# A nanobody against a bacterial nucleotidyl transferase domain

A glutamate on a helical face of the target lies where the starting nanobody's framework, CDR2 and CDR3 meet. The target is a polymerase nucleotidyl transferase domain-containing protein from the Bacteroidota/Chlorobiota group. All structures and outcomes here are computed, not measured.

Target sequence: MDLLNKHSKELKTFCKANKIRKLSLFGSYLKSTYNENSDIDLLVQFEDDSGYGLLDIARIERELSEIIGKKVDLRTVDELSRYFRGTIVKEAKVKYEAE

Starting nanobody: DVQLVESGGGVVQPGGSLRLSCVASGYVSGISTMGWYRQAPGKEREKVAHILRVGVIVYADSAKGRFTISRDESKNTVYLQMNSLRPEDTAAYYCRALLSGSDNEYWGQGTLVTVSS

The two are predicted to dock like this:
Amino acid sequence: MDLLNKHSKELKTFCKANKIRKLSLFGSYLKSTYNENSDIDLLVQFEDDSGYGLLDIARIERELSEIIGKKVDLRTVDELSRYFRGTIVKEAKVKYEAE
Amino acid sequence: DVQLVESGGGVVQPGGSLRLSCVASGYVSGISTMGWYRQAPGKEREKVAHILRVGVIVYADSAKGRFTISRDESKNTVYLQMNSLRPEDTAAYYCRALLSGSDNEYWGQGTLVTVSS
Repeated sequence: MDLLNKHSKELKTFCKANKIRKLSLFGSYLKSTYNENSDIDLLVQFEDDSGYGLLDIARIERELSEIIGKKVDLRTVDELSRYFRGTIVKEAKVKYEAE
Repeated sequence: DVQLVESGGGVVQPGGSLRLSCVASGYVSGISTMGWYRQAPGKEREKVAHILRVGVIVYADSAKGRFTISRDESKNTVYLQMNSLRPEDTAAYYCRALLSGSDNEYWGQGTLVTVSS
């Protein structure tokens, strides 16, 4: 099926280790423009106490790419436009959520 | 920089086993991912298995169930245990390391695995 489902166990372990609360597909998946050469757009929510800066996010993005086998474009929820944030989050397909 | 040295390649009959080793030296504290790629004659280099610093392991479909990657952090060494080898596993096997916080990747010179009946 999709690459994220193929690696769901590895993603679960990775997300726990990196204080990720929720990880979701969005972007080209939502617009039906996805193909085998497309980057994978992921929306991330971190635990409140992660304390992550830009270098940490870049590292996590790169490591997610290594797990999935395709280039990942990682975005935080806070980066989204206030006018569209609710819609994007609602339509994103959740792939991992912390218990 | 990081230096990677592979060993453990050889000639083996179908159904046999080999264990590859990759020893990392230099700036090893910065390594975020280590793993194995292979390249058969006339084919593109392909991923076999890799292990992240946090312990996450990813296998290619061709390796699942037959190959096992493991790590000895005290020796900065990653192993690939290859069981039930087939002629199509014949390739040069390369160790790869990726540094945390950079785009730098490092490759070993490769170790040859030949599986022939």

Numbering runs sequentially along each chain, without an antibody scheme. The glutamate is target E66. Binder K47 and H50 hydrogen-bond to its backbone, and binder R96 forms a salt bridge with its side chain. CDR2 covers a largely nonpolar patch around target F14 and I67, CDR3 runs past target R62, and binder D61 pairs with target K6.

Every swap is in the binder. Each trial is made from and compared with the current lead, the best design so far.

## CDR2 and the CDR3 loop

What do V54I and V58H do together? Binder V54 rests on target A17, and V58 on target I67. Computed binding goes down, and the model cannot place the variant reliably. Extra bulk, or a polar ring beside I67, may disturb the fit, but the swaps cannot be judged separately.

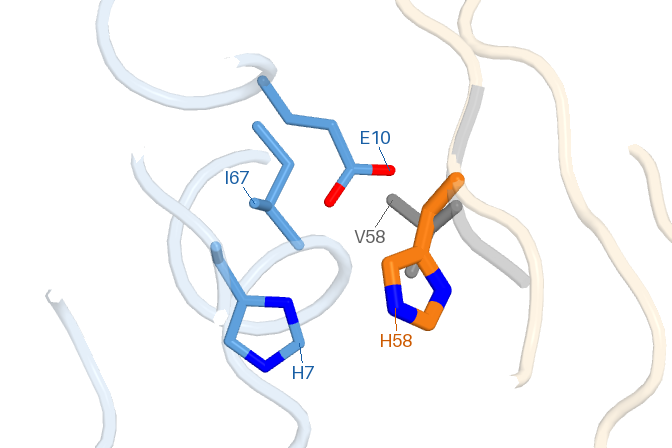
V58H near target H7, E10 and I67, with the old side chain gray, the new one orange and target residues blue. Only one of the repeated predictions is pictured each time, with dashes for its possible hydrogen bonds; the discussion ignores those that don't recur across predictions.

How does CDR3 respond to L98F and G101Y? Binder L98 lies against target R62 and E66, while G101 only grazes R62. The pair is predicted to boost binding and becomes the current lead. F98 stays on R62, and Y101 reaches target L55 and R59 and hydrogen-bonds to D56. Binder S100 also gains a backbone hydrogen bond to R62. Tyrosine offers a ring and a hydroxyl where glycine has no side chain, a plausible gain, though either swap may contribute.

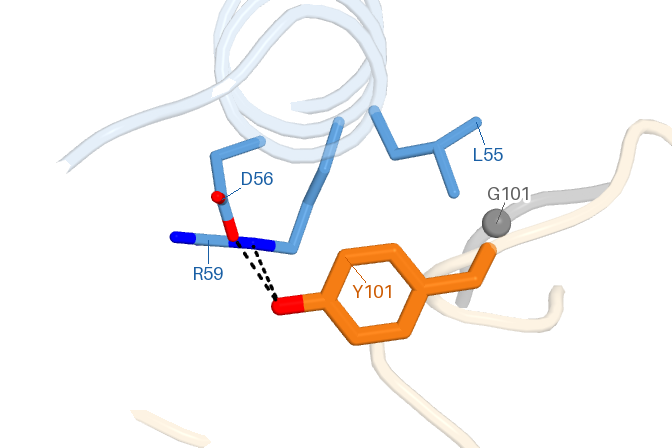
G101Y beside target L55, D56 and R59.

What follows from V56Y with L99F? Binder V56 nestles among target E10, T13, F14 and I67, and the backbone of L99 hydrogen-bonds to R62. The combination is expected to hurt, and no dependable binding mode emerges. Tyrosine may be too large for the valine's enclosed spot, though F99 could also be responsible.

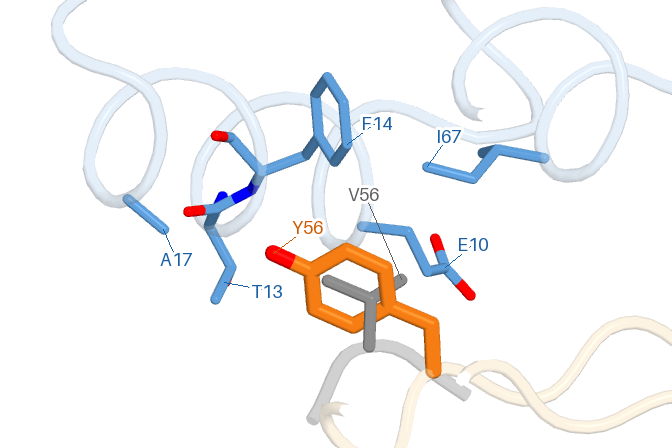
V56Y among target E10, T13, F14, A17 and I67.

Does D103E make a difference? Binder D103 has only marginal contact with target R62. Computed binding is essentially unchanged, and the swap is not kept. E103 is just as peripheral, so the same charge on a longer arm seems to add nothing.

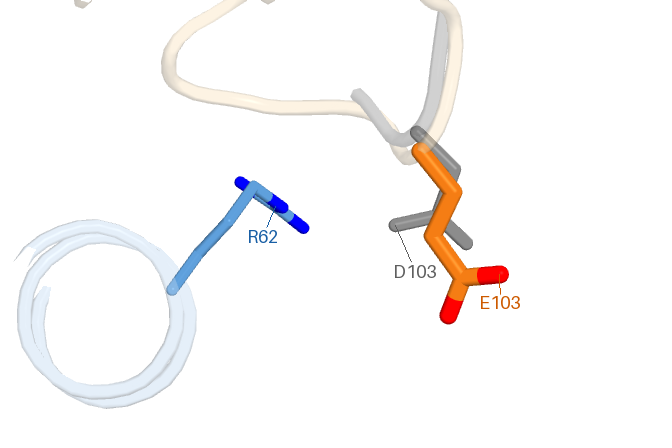
D103E near target R62.

How does L52R fare? Binder L52 sits against target F14, E63 and I67. The swap is expected to reduce affinity sharply, leaving the nanobody's position uncertain. Despite the nearby E63, this spot is largely hydrophobic, and burying a long, charged side chain there is probably costly.

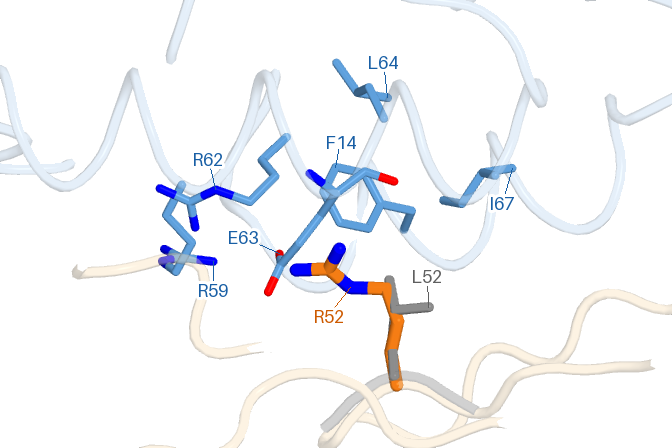
L52R laid onto the earlier design's pose, near target F14, R59, R62, E63, L64 and I67.

## CDR1 and CDR3 around target R59, R62 and E63

What happens with S32W and Y101D? Binder S32 brushes target E63, while Y101 lies on L55 and R59 and hydrogen-bonds to D56. The pair is computed to be unfavorable, with no trustworthy model of the complex. Aspartate gives up the ring and brings a like charge toward D56, and tryptophan may crowd CDR1. Either could explain the result.

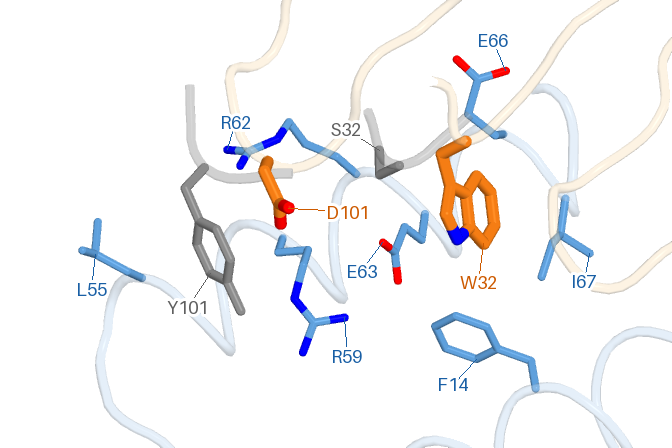
Y101D and S32W with target residues including L55, R59, R62, E63 and E66.

And S102W on its own? Binder S102 hydrogen-bonds to target R62 through its backbone. Computed binding goes up substantially, and this design becomes the current lead. Yet W102 hardly meets R62, and binder L99 loses its backbone bond to that residue. Instead, binder S100 settles against target R59 and E63, hydrogen-bonding to the latter. The tryptophan probably acts indirectly, by favoring a loop shape that brings its neighbors into contact.

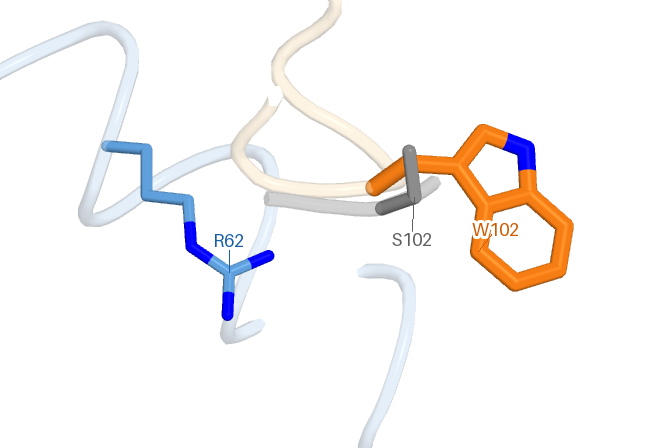
S102W near target R62.

What comes of S32H and T33V in CDR1? Binder S32 now rests on target E63, and T33 lightly touches E66. The swaps are expected to help, and both enter the current lead. H32 reaches target R59 and hydrogen-bonds to E63, V33 stays at the fringe, and binder Y101 gains packing against D56. Histidine's polar ring appears suited to this charged surface, although a contribution from valine cannot be excluded.

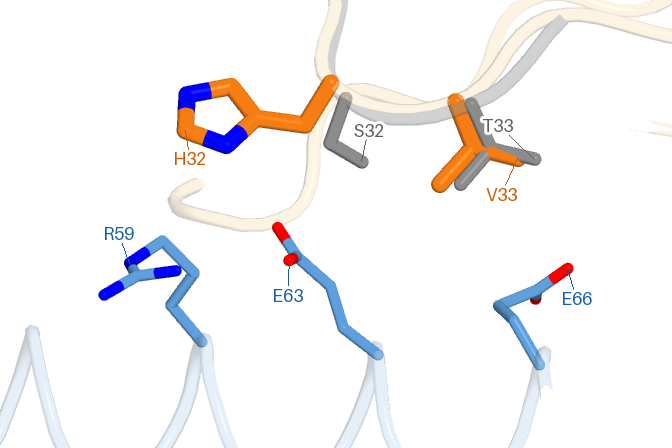
S32H and T33V near target R59, E63 and E66.

## Target E66 and its neighbors

What is the effect of R96K? Binder R96 forms a salt bridge with target E66. The swap is predicted to diminish binding greatly. K96 keeps the bridge and binder V33 gains contact with E66, but F98 loses its contact there and S100 leaves target E63. Charge alone seems insufficient: arginine's longer reach and flat, hydrogen-bonding tip may hold the loop in position.

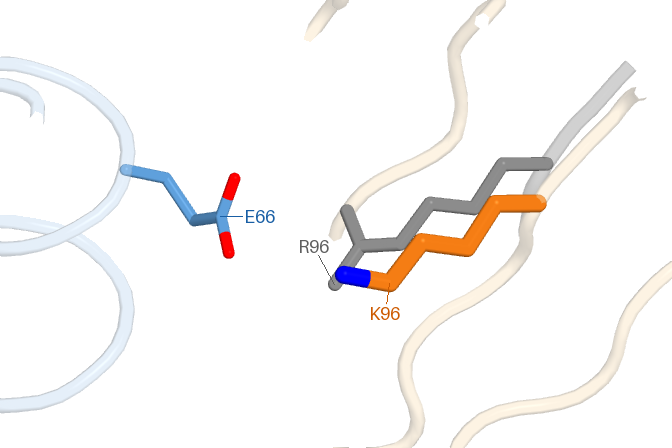
R96K beside target E66.

Where do V33K and Y101F take the design? Binder V33 skims target E63 and E66. Y101 by now lies across L55, D56 and R59, hydrogen-bonding to D56, R59 and, through its backbone, R62. Computed binding goes down steeply, and no reliable placement is found. Phenylalanine lacks the hydroxyl for side-chain hydrogen bonds, but lysine may also fit poorly, so the hydroxyl's worth remains uncertain.

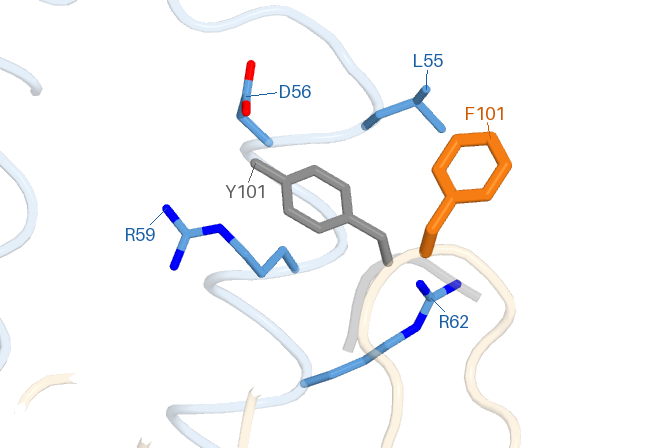
Y101F laid onto the earlier design's pose, beside target L55, D56, R59 and R62.

What about R96I with D103Y? Binder R96 pairs with target E66, and in the current lead D103 has its own salt bridge to R62. The combination is computed to be strongly unfavorable, and the complex becomes too uncertain to interpret. Neither new side chain can form a salt bridge, a likely cause, though their shares are unknown.

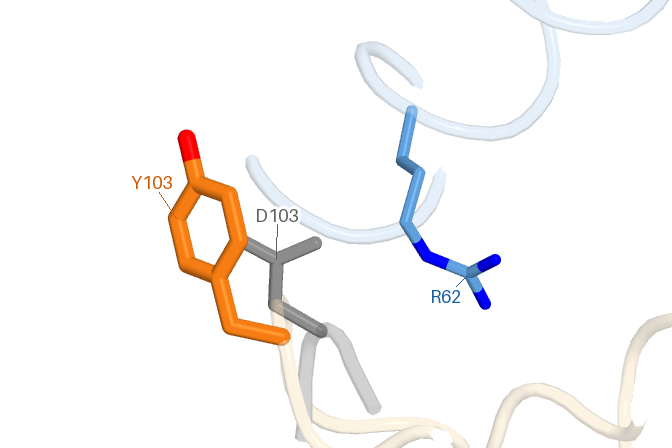
D103Y near target R62.

How do V58L and F98W sit with the target? Binder V58 touches target I67, and F98 lies against R62 and E66. These larger side chains are expected to hurt considerably. Both keep their partners, L58 also reaches E66, binder K47 gains a salt bridge to E66, and W102 meets target L55. However, binder H50 loses its bond to the E66 backbone, D61 parts from target K6, and S100 from R59. The added bulk may shift the whole nanobody.

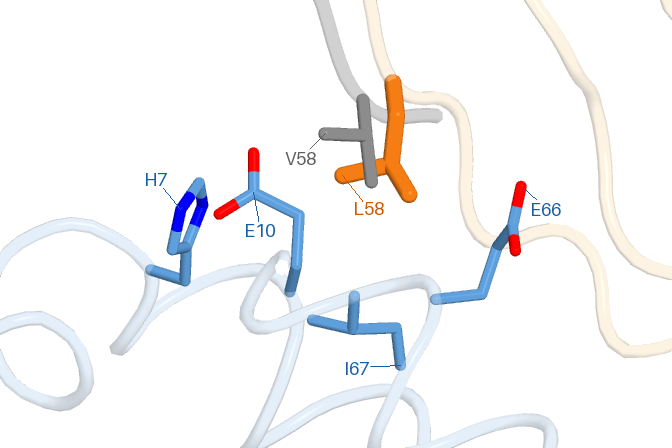
V58L near target H7, E10, E66 and I67.

What results from F98L with D103E? Binder F98 contacts target R62 and E66, and D103 is salt-bridged to R62. The pair is expected to reduce affinity markedly. L98 touches the same residues, while E103 stays against R62 without the bridge. Binder S100 loses E63 and its backbone bond to R62, although W102 gains such a bond. This suggests a rearranged loop.

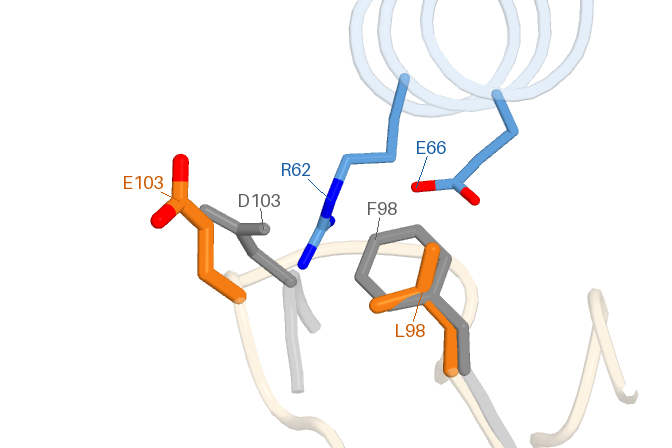
F98L and D103E beside target R62 and E66.

What does F98L do alone? It replaces the ring lying on target R62 and E66, with D103 left in place. Computed binding again goes down by a wide margin. Leucine retains both partners, but binder S100 loses target E63 and Y101 loses its hydrogen bond to D56. Phenylalanine's size and flat shape appear to support contacts farther along CDR3.

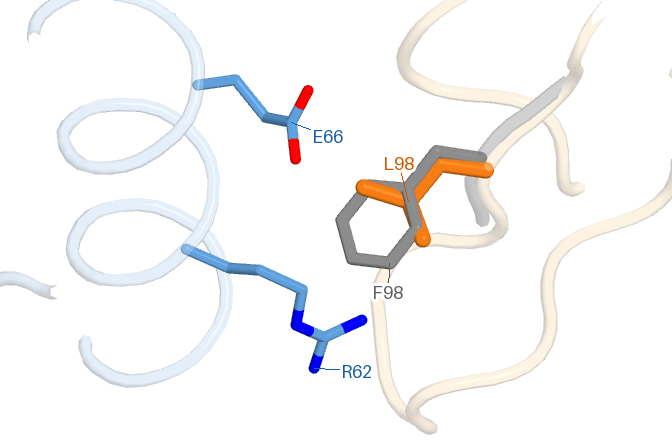
F98L beside target R62 and E66.

## Across the nonpolar patch and the charged face

How do L52Y and Y101G play out? Binder L52 rests on target F14 and I67, while Y101 spans L55, D56 and R59 and bonds to R62. The swaps are predicted to diminish binding severely, and the model settles on no credible arrangement. Glycine removes all of Y101's side-chain contacts, and tyrosine may overfill the leucine's place. The trial cannot separate these effects.

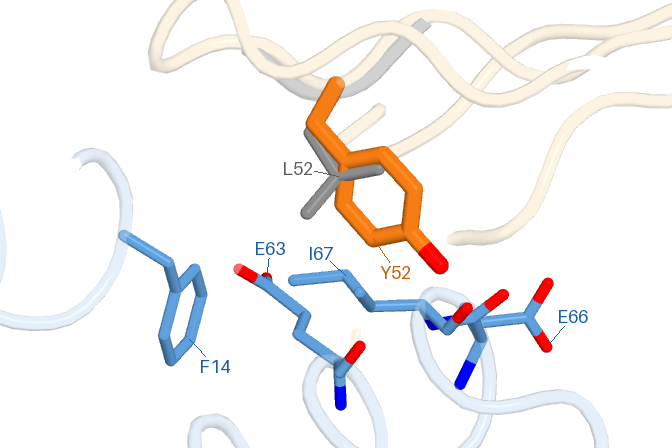
L52Y laid onto the earlier design's pose, near target F14, E63, E66 and I67.

What changes with H50K and V58M? Binder H50 leans on target E66 and hydrogen-bonds to its backbone, and V58 touches I67. Computed binding stays about level, so the current lead stands. K50 keeps the backbone bond and adds a salt bridge to E66, and M58 extends to target E10, but binder D61 loses K6. The gains and the loss may offset each other.

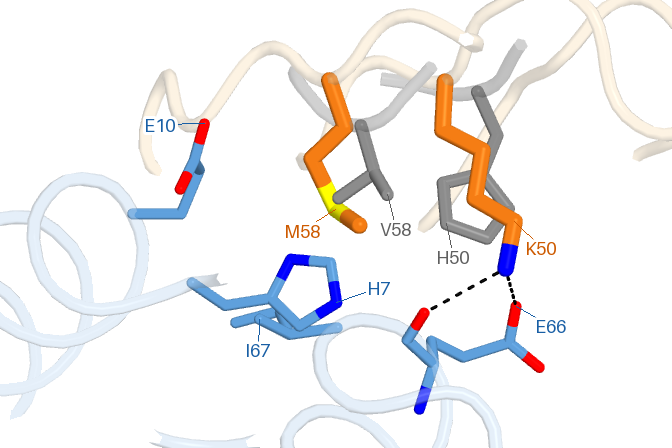
V58M and H50K near target H7, E10, E66 and I67.

What happens when H32S accompanies F98L? Binder H32 lies on target R59 and hydrogen-bonds to E63, and F98 meets R62 and E66. The pair is expected to hurt badly. S32 scarcely reaches E63 and L98 retains only E66, while binder S100 loses E63 and Y101 loses its hydrogen bond to R59. Since F98L alone causes a large predicted drop, the cost of removing histidine is unclear.

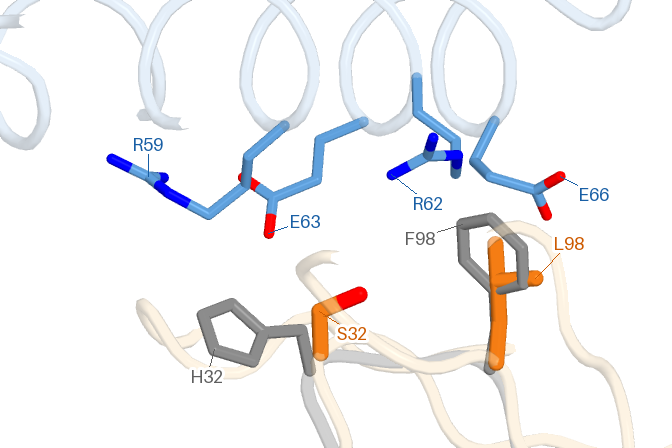
F98L and H32S near target R59, R62, E63 and E66.

## The whole interface

The best design carries S32H, T33V, L98F, G101Y and S102W. Its modelled interface is confident, and its predicted binding is far better than the starting nanobody's.

Final sequence: DVQLVESGGGVVQPGGSLRLSCVASGYVSGIHVMGWYRQAPGKEREKVAHILRVGVIVYADSAKGRFTISRDESKNTVYLQMNSLRPEDTAAYYCRAFLSYWDNEYWGQGTLVTVSS

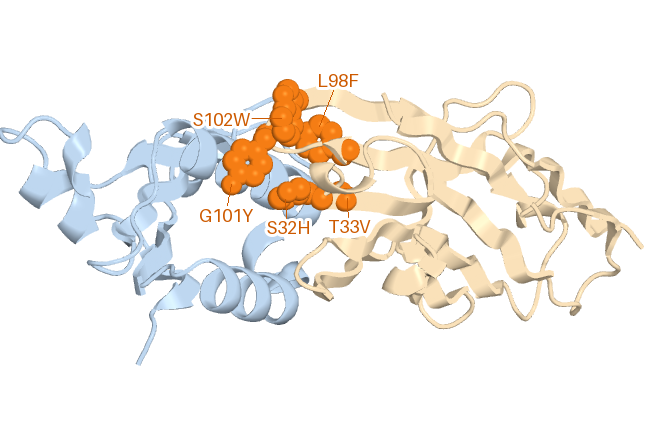
The final complex, with the target pale blue, the binder pale orange and the side chains that differ from the start as orange spheres.

On the target's nonpolar patch around F14, A17 and I67, the predictions favor compact hydrophobic side chains: leucine at binder position 52 and valines at 54, 56 and 58. Avoid arginine at 52. Added bulk across this patch looks risky, though that evidence comes from paired swaps, and methionine at 58 is tolerated alongside lysine at 50.

Around target E66 and R62, the predictions favor arginine at binder 96, phenylalanine at 98 and a hydrogen-bond donor at 50, with D103 pairing with R62. Avoid lysine at 96 and leucine at 98, which keep their direct partners while neighboring contacts fall away.

Toward target L55, D56, R59 and E63, the favored design offers polar rings, Y101 and H32, though neither is tested alone. Tryptophan at 102 has clearer support despite scarcely meeting the target, apparently because it helps shape CDR3 so that S100 lies against R59 and E63.